Fitting a minibinder to a Rhodococcus helix-turn-helix protein

A surface made largely of valine, leucine, alanine and phenylalanine offers few side-chain hydrogen bonds, so a binder must match its shape while accommodating the scattered polar groups. This site, on a helix-turn-helix domain-containing protein from Rhodococcus, posed that problem for a 92-residue minibinder. Every structure and binding verdict here came from computation, not experiment.

Target sequence: MSTSNQTELNPVNVALGKSAQSAIALTSIPFDEICAAVNLSTEAMHRRLSGRIPFLCVEVVQLANFLNMPVSDLLADSFDAAVTS

Starting binder: MDEEEIKKEEEKIIKMLLKKLRSFVRKLKSVVNPNAFQFLDSLLELIIALAYMYENSDDPEVRETLFRSLVDLIEFYRELIEKAEKKLAKKQ

Structure prediction before any mutation:
Amino acid sequence: MSTSNQTELNPVNVALGKSAQSAIALTSIPFDEICAAVNLSTEAMHRRLSGRIPFLCVEVVQLANFLNMPVSDLLADSFDAAVTS
Amino acid sequence: MDEEEIKKEEEKIIKMLLKKLRSFVRKLKSVVNPNAFQFLDSLLELIIALAYMYENSDDPEVRETLFRSLVDLIEFYRELIEKAEKKLAKKQ
Repeated sequence: MSTSNQTELNPVNVALGKSAQSAIALTSIPFDEICAAVNLSTEAMHRRLSGRIPFLCVEVVQLANFLNMPVSDLLADSFDAAVTS
Repeated sequence: MDEEEIKKEEEKIIKMLLKKLRSFVRKLKSVVNPNAFQFLDSLLELIIALAYMYENSDDPEVRETLFRSLVDLIEFYRELIEKAEKKLAKKQ
């Protein structure tokens, strides 16, 4: 709620992180392999999945392609969050 | 189809889609929600970057992946810009 928490997480970043987490959870691919595919450490990936730090656009594309899913499926909820903000 | 025929067909489709994208981009100025505007602007930058990467890739597997992402994201951009324009235009 306050600054110790941050200035409130960006709801766009949170929605993208939740979509990415859900997509990752549906696969049997080891998490560290997924992190390597987008050139992130496991700690850096967790920061993005929580919404504390935004994914770079190229990271979203790399993740979607590695998981063999449309990029737009990862982004749809984050756009909805942007519009409702 | 061999790799050169696929590449020529994909380039033709990308060129057509980028031309259509330009008409969607003209609507961006009507998007008043600043978060939606920023999202669409960032998505546009991504699409342009992927098109550049496609033009400069010699690996057909990479080109196929980039092509699929371009088709998907340009159509997504169209859907989102029209959704954002429609919702804002109808607010009172």

The binder's second and third helices lay across the target, from target Cys57 and Val61 at one end to target Phe79 and Val83 at the other. Each trial edited the binder and was compared with the incumbent, the best design up to that point.

Trial 1 changed Thr65 to Ser, Asp72 to Leu and Leu73 to Val, and computed binding went down sharply. In the third helix, Thr65 had touched target Asn65, Leu73 had met target Val71, and Asp72 had hydrogen-bonded to target Ser72 and the backbone of target Val71 and Ser72. A leucine side chain cannot make those bonds, a plausible cost, but no reliable complex emerged to check against.

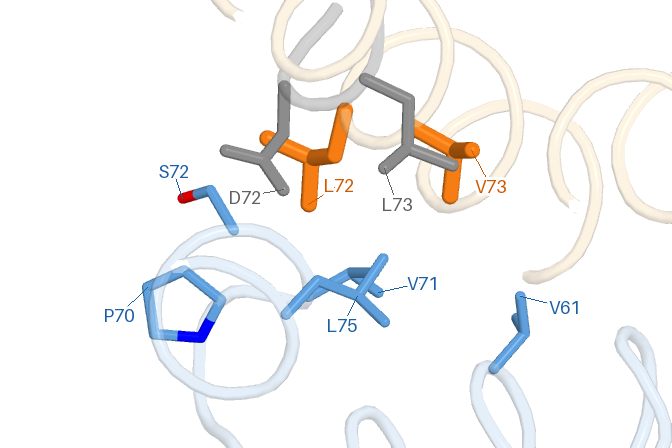
Binder Asp72 to Leu and Leu73 to Val near target Val71 and Ser72, with old side chains gray, new ones orange and target residues blue. Only one of the repeated predictions is pictured each time, with dashes for its possible hydrogen bonds; the text goes by what most predictions agree on, which may be fewer bonds.

In trial 2, Phe39 to Pro, Leu46 to Phe and Leu73 to Trp were predicted to be severely damaging. Phe39, in the second helix, had rested against target Ser78 and Phe79, and Leu46 against target Cys57 and Val61. The variant could not be placed with confidence. Proline may have disrupted the helix, or the larger rings may have crowded the interface.

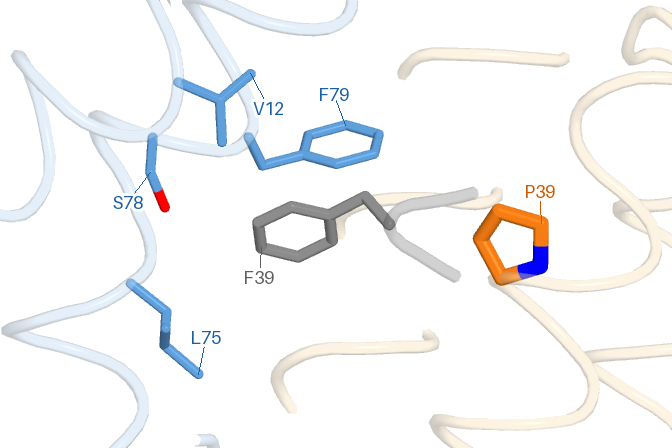
Binder Phe39 to Pro, overlaid on the earlier design's pose, near target Val12, Ser78 and Phe79.

Trial 3 changed Asn33 to Gly and Leu46 to Trp, and predicted affinity rose. The tryptophan kept target Cys57 and exchanged target Val61 for Val60 and Leu75, while binder Leu50 gained target Cys57 and binder Met53 reached target Val58. In the loop, glycine gave up a hydrogen bond to the backbone of target Val83. The broad indole ring probably repaid that loss by covering more nonpolar surface, although neither edit was tested alone. Both were carried forward.

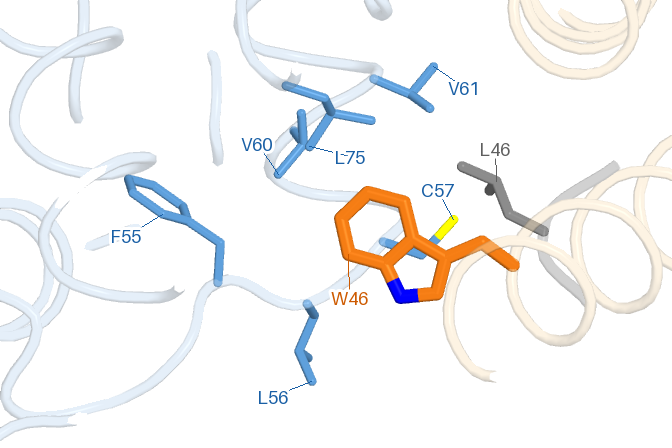
Binder Leu46 to Trp among target Cys57, Val60, Val61 and Leu75.

With Leu40 to Glu and Leu80 to Asn in trial 4, predicted affinity fell steeply. These leucines had approached target Phe79 from the second and third helices. No dependable arrangement was found, perhaps because polar groups shed water at a cost that a phenyl ring cannot repay.

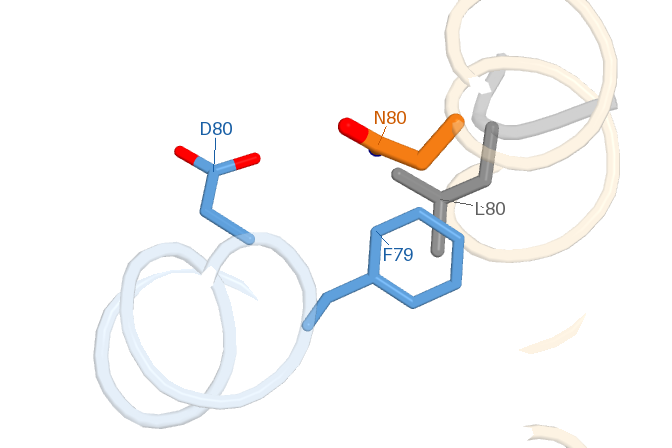
Binder Leu80 to Asn beside target Phe79 and Asp80.

Trial 5, Ser23 to Lys with Ser69 to Asn, left computed binding about level. Position 23 had no lasting contact either way. Asn69 traded serine's contact with target Val61 for a hydrogen bond to target Asn65, but binder Arg68 lost its own bond to that residue, so the changes may have cancelled. The incumbent stayed.

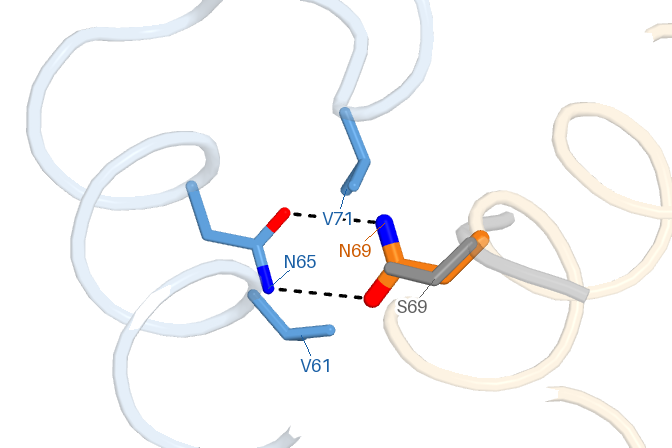
Binder Ser69 to Asn near target Val61, Asn65 and Val71.

Trial 6 combined Trp46 to Leu, Met53 to Ala and Phe67 to Tyr, and computed binding went far down. Leucine regained target Val61 but surrendered target Val60 and Leu75, alanine fell short of target Val58, and binder Leu50 lost its contacts too. Position 67 remained off the interface. Thinner packing along the second helix was the likely cause.

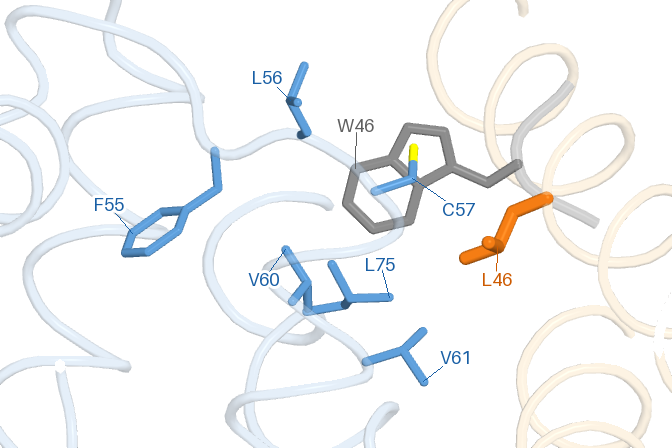
Binder Trp46 to Leu among target Cys57, Val60, Val61 and Leu75.

In trial 7, Gly33 to Pro, Asn35 to Ala and Leu80 to Asn brought a large fall in predicted affinity. Position 33 still had no stable partner, Ala35 only grazed target Ala82 and Ser85, and binder Ala36 lost target Phe79. Asn80 still met that ring, but offered an amide where leucine had offered hydrocarbon.

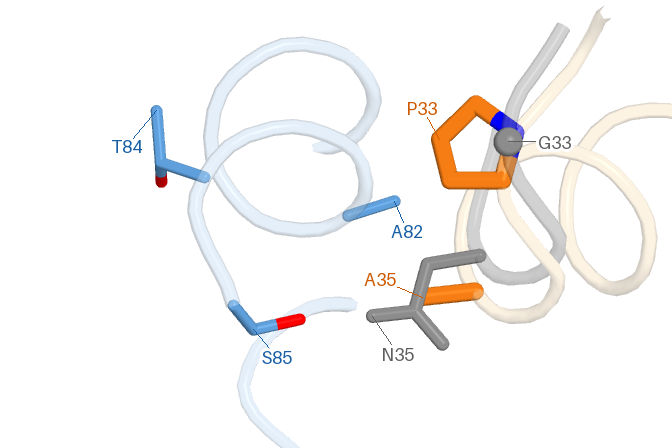
Binder Asn35 to Ala and Gly33 to Pro near target Ala82, Thr84 and Ser85.

Trial 8 made only Gly33 to Pro and Asn35 to Ala, which were predicted to be tolerated without displacing the incumbent. Ala35 brushed target Ala82 as asparagine had, and binder Ala36 again lost target Phe79. The comparison isolated Leu80 to Asn as the damaging addition in trial 7. A contact could evidently persist in the model while its chemistry became much less favorable.

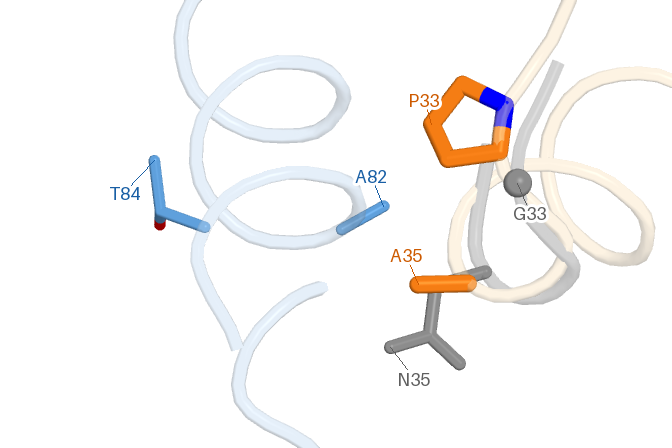
Binder Asn35 to Ala and Gly33 to Pro near target Ala82 and Thr84.

Ser69 to Ala and Leu73 to Glu, in trial 9, sent computed binding sharply down. The old side chains had touched target Val61 and Val71 respectively, and the variant had no trustworthy placement. Pressing a carboxylate against valine seemed the likelier fault.

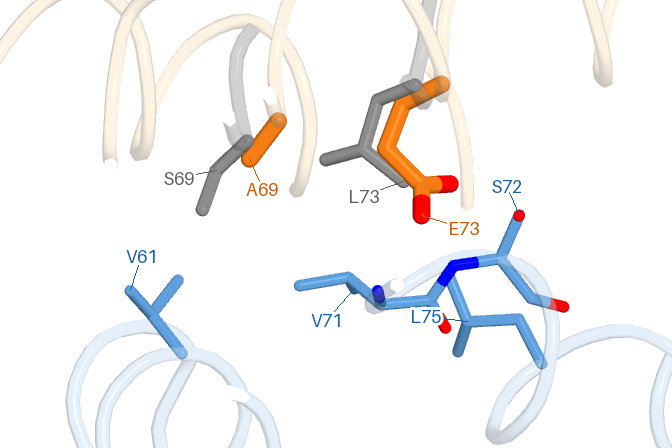
Binder Leu73 to Glu and Ser69 to Ala near target Val61, Val71 and Leu75.

Trial 10 introduced Leu40 to Ala, Leu73 to Pro and Phe76 to Tyr, a set predicted to be highly damaging. Leu40 had met target Phe79, Leu73 target Val71, and Phe76 target Ser72, Leu75 and Ala76. With the new complex uncertain, lost packing, a proline-distorted helix and a buried hydroxyl all remained possible explanations.

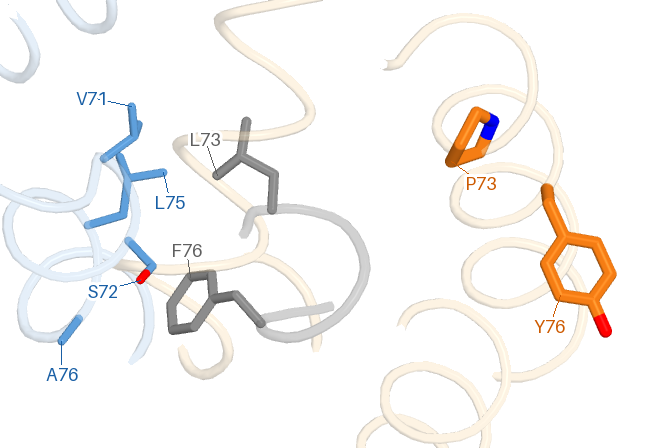
Binder Phe76 to Tyr and Leu73 to Pro, overlaid on the earlier design's pose, near target Val71, Ser72, Leu75 and Ala76.

Trial 11 changed Phe39 to Leu and Leu80 to Trp, and predicted affinity fell a long way. Leu39 kept target Val12, Phe79 and Ala82 but lost target Ser78, while Trp80 kept target Phe79 and added target Val83. Binder Leu43 and Phe76 also reached target Phe79 as binder Ala36 left it. These contacts did not explain so large a fall, though they suggested that hydrophobicity alone was insufficient.

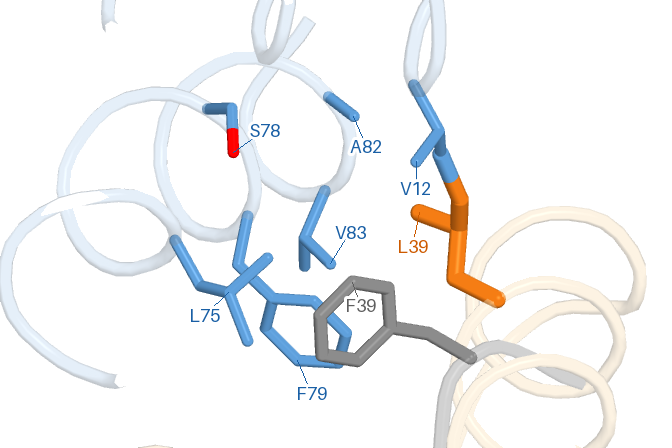
Binder Phe39 to Leu among target Val12, Ser78, Phe79 and Ala82.

After Leu50 to Asn and Thr65 to Glu in trial 12, computed binding went down heavily. Leu50 had covered target Cys57 and Val61, and Thr65 had adjoined target Asn65. No convincing complex resulted. An amide probably suited that nonpolar patch poorly, but the added charge could also have contributed.

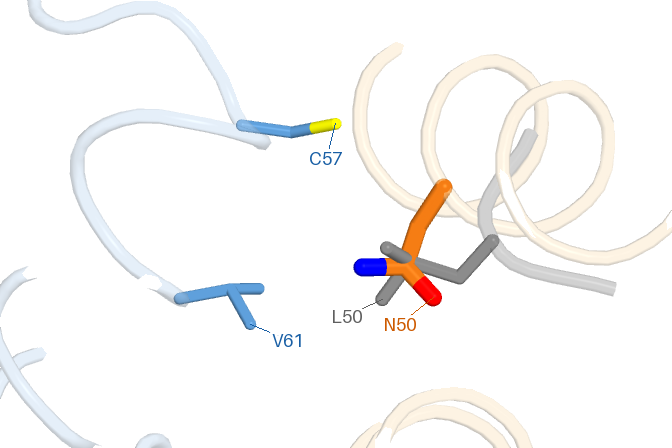
Binder Leu50 to Asn beside target Cys57 and Val61.

Trial 13 paired Glu10 to Gln with Gly33 to Pro and was predicted to be advantageous. Position 10, in the first helix, stayed clear of the target. Proline settled against target Val83 where glycine had lacked a partner, although binder Ala36 lost target Phe79. Its ring may have added packing and stiffened the loop, but it had made no such contact alongside Ala35 in trials 7 and 8, so any benefit seemed to depend on context. Both edits entered the incumbent.

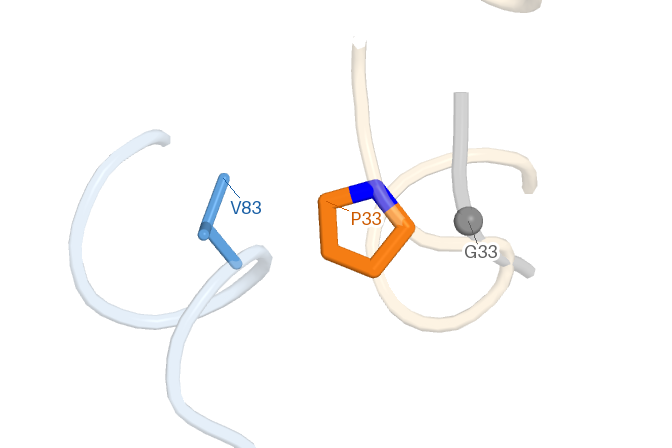
Binder Gly33 to Pro beside target Val83.

In trial 14, Leu17 to Glu, Ser69 to Asn and Lys87 to Met were made together, and computed binding went up. Asn69 left target Val61, hydrogen-bonded to target Asn65 and, unlike in trial 5, also leaned on target Val71. Met87 newly skimmed target Val83, while position 17 remained out of contact. Binder Asn35 gained a hydrogen bond to target Ser85 and binder Ala36 recovered target Phe79, whereas binder Thr65 and Arg68 released target Asn65. No single edit could be credited, and all three were kept.

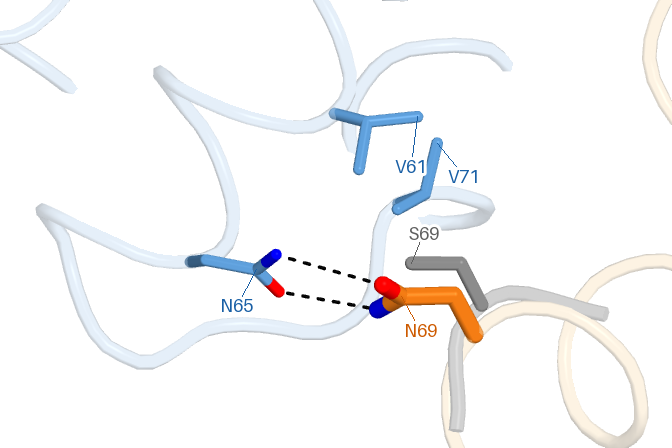
Binder Ser69 to Asn near target Val61, Asn65 and Val71.

Trial 15 applied Ser42 to Ala, Trp46 to Leu and Leu80 to Asn, and predicted affinity fell greatly. Position 42 had no persistent contact in either form. Leu46 again gave up target Val60 and Leu75, and Asn80 put an amide against target Phe79, so both ends of the interface probably suffered.

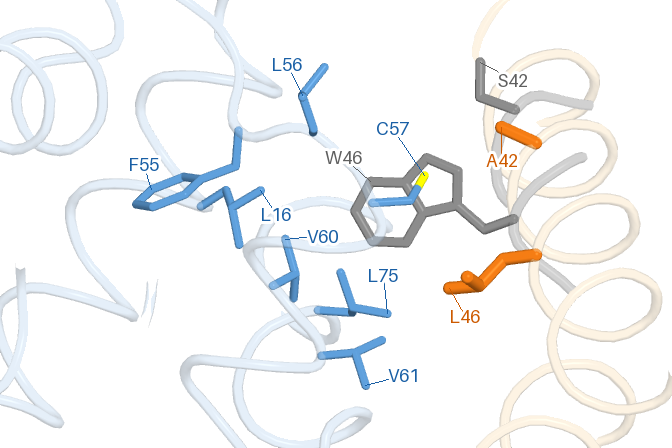
Binder Trp46 to Leu and Ser42 to Ala near target Leu16, Cys57, Val60 and Leu75.

Ile48 to Ala and Leu80 to Asn, in trial 16, were predicted to be damaging, though less severely. Position 48 did not engage the target before or after. Asn80 stayed against target Phe79, while binder Pro33 lost target Val83 and binder Ala36 lost target Ala82. This again fitted a preference for leucine at position 80.

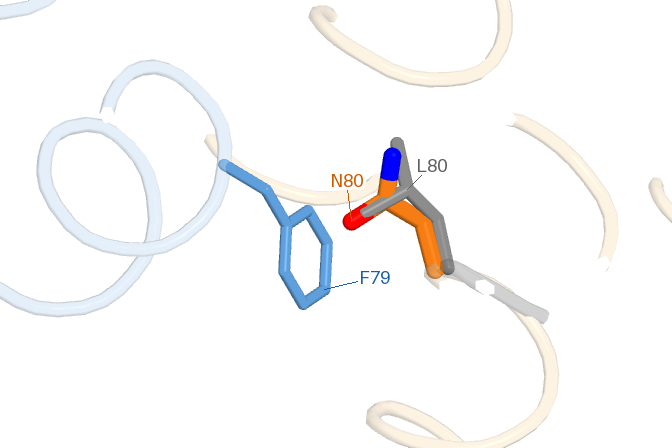
Binder Leu80 to Asn beside target Phe79.

The best design overall came from trial 14, with predicted binding far above the start. It carried Glu10 to Gln, Leu17 to Glu, Asn33 to Pro, Leu46 to Trp, Ser69 to Asn and Lys87 to Met.

Final binder: MDEEEIKKEQEKIIKMELKKLRSFVRKLKSVVPPNAFQFLDSLLEWIIALAYMYENSDDPEVRETLFRNLVDLIEFYRELIEKAEKMLAKKQ

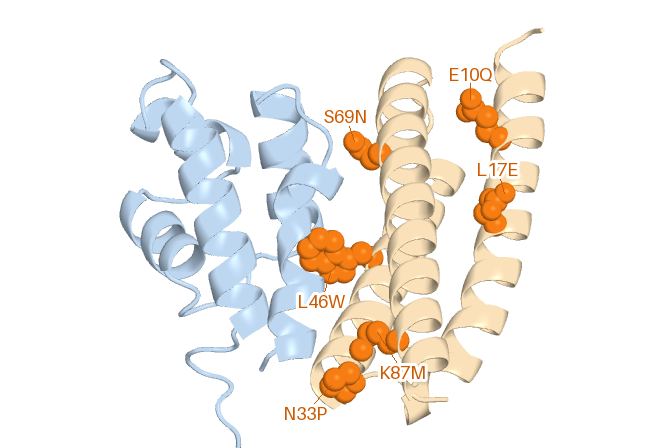
The whole final complex, with the target pale blue, the binder pale orange and side chains that differ from the start as orange spheres.

The predictions favored two nonpolar clusters with hydrogen bonds between them. At one end, a large aromatic binder Trp46, supported by Leu50 and Met53, covered target Cys57, Val58, Val60, Val61 and Leu75. At the other, binder Ala36, Phe39, Leu40 and Leu80 surrounded target Phe79, with binder Pro33 against target Val83 and binder Lys83 in a salt bridge with target Asp80. In the middle, binder Leu73 and Phe76 supplied hydrophobic packing, while Asn69 bonded to target Asn65 and Asp72 to target Ser72 and the nearby backbone.

The predictions disfavored polar replacements for the interface leucines, most clearly at position 80. Prolines within the contacting helices, a return to leucine at 46, loss of Asp72, and a smaller residue at 39 paired with a larger one at 80 also looked best avoided, though each was seen only in combined edits.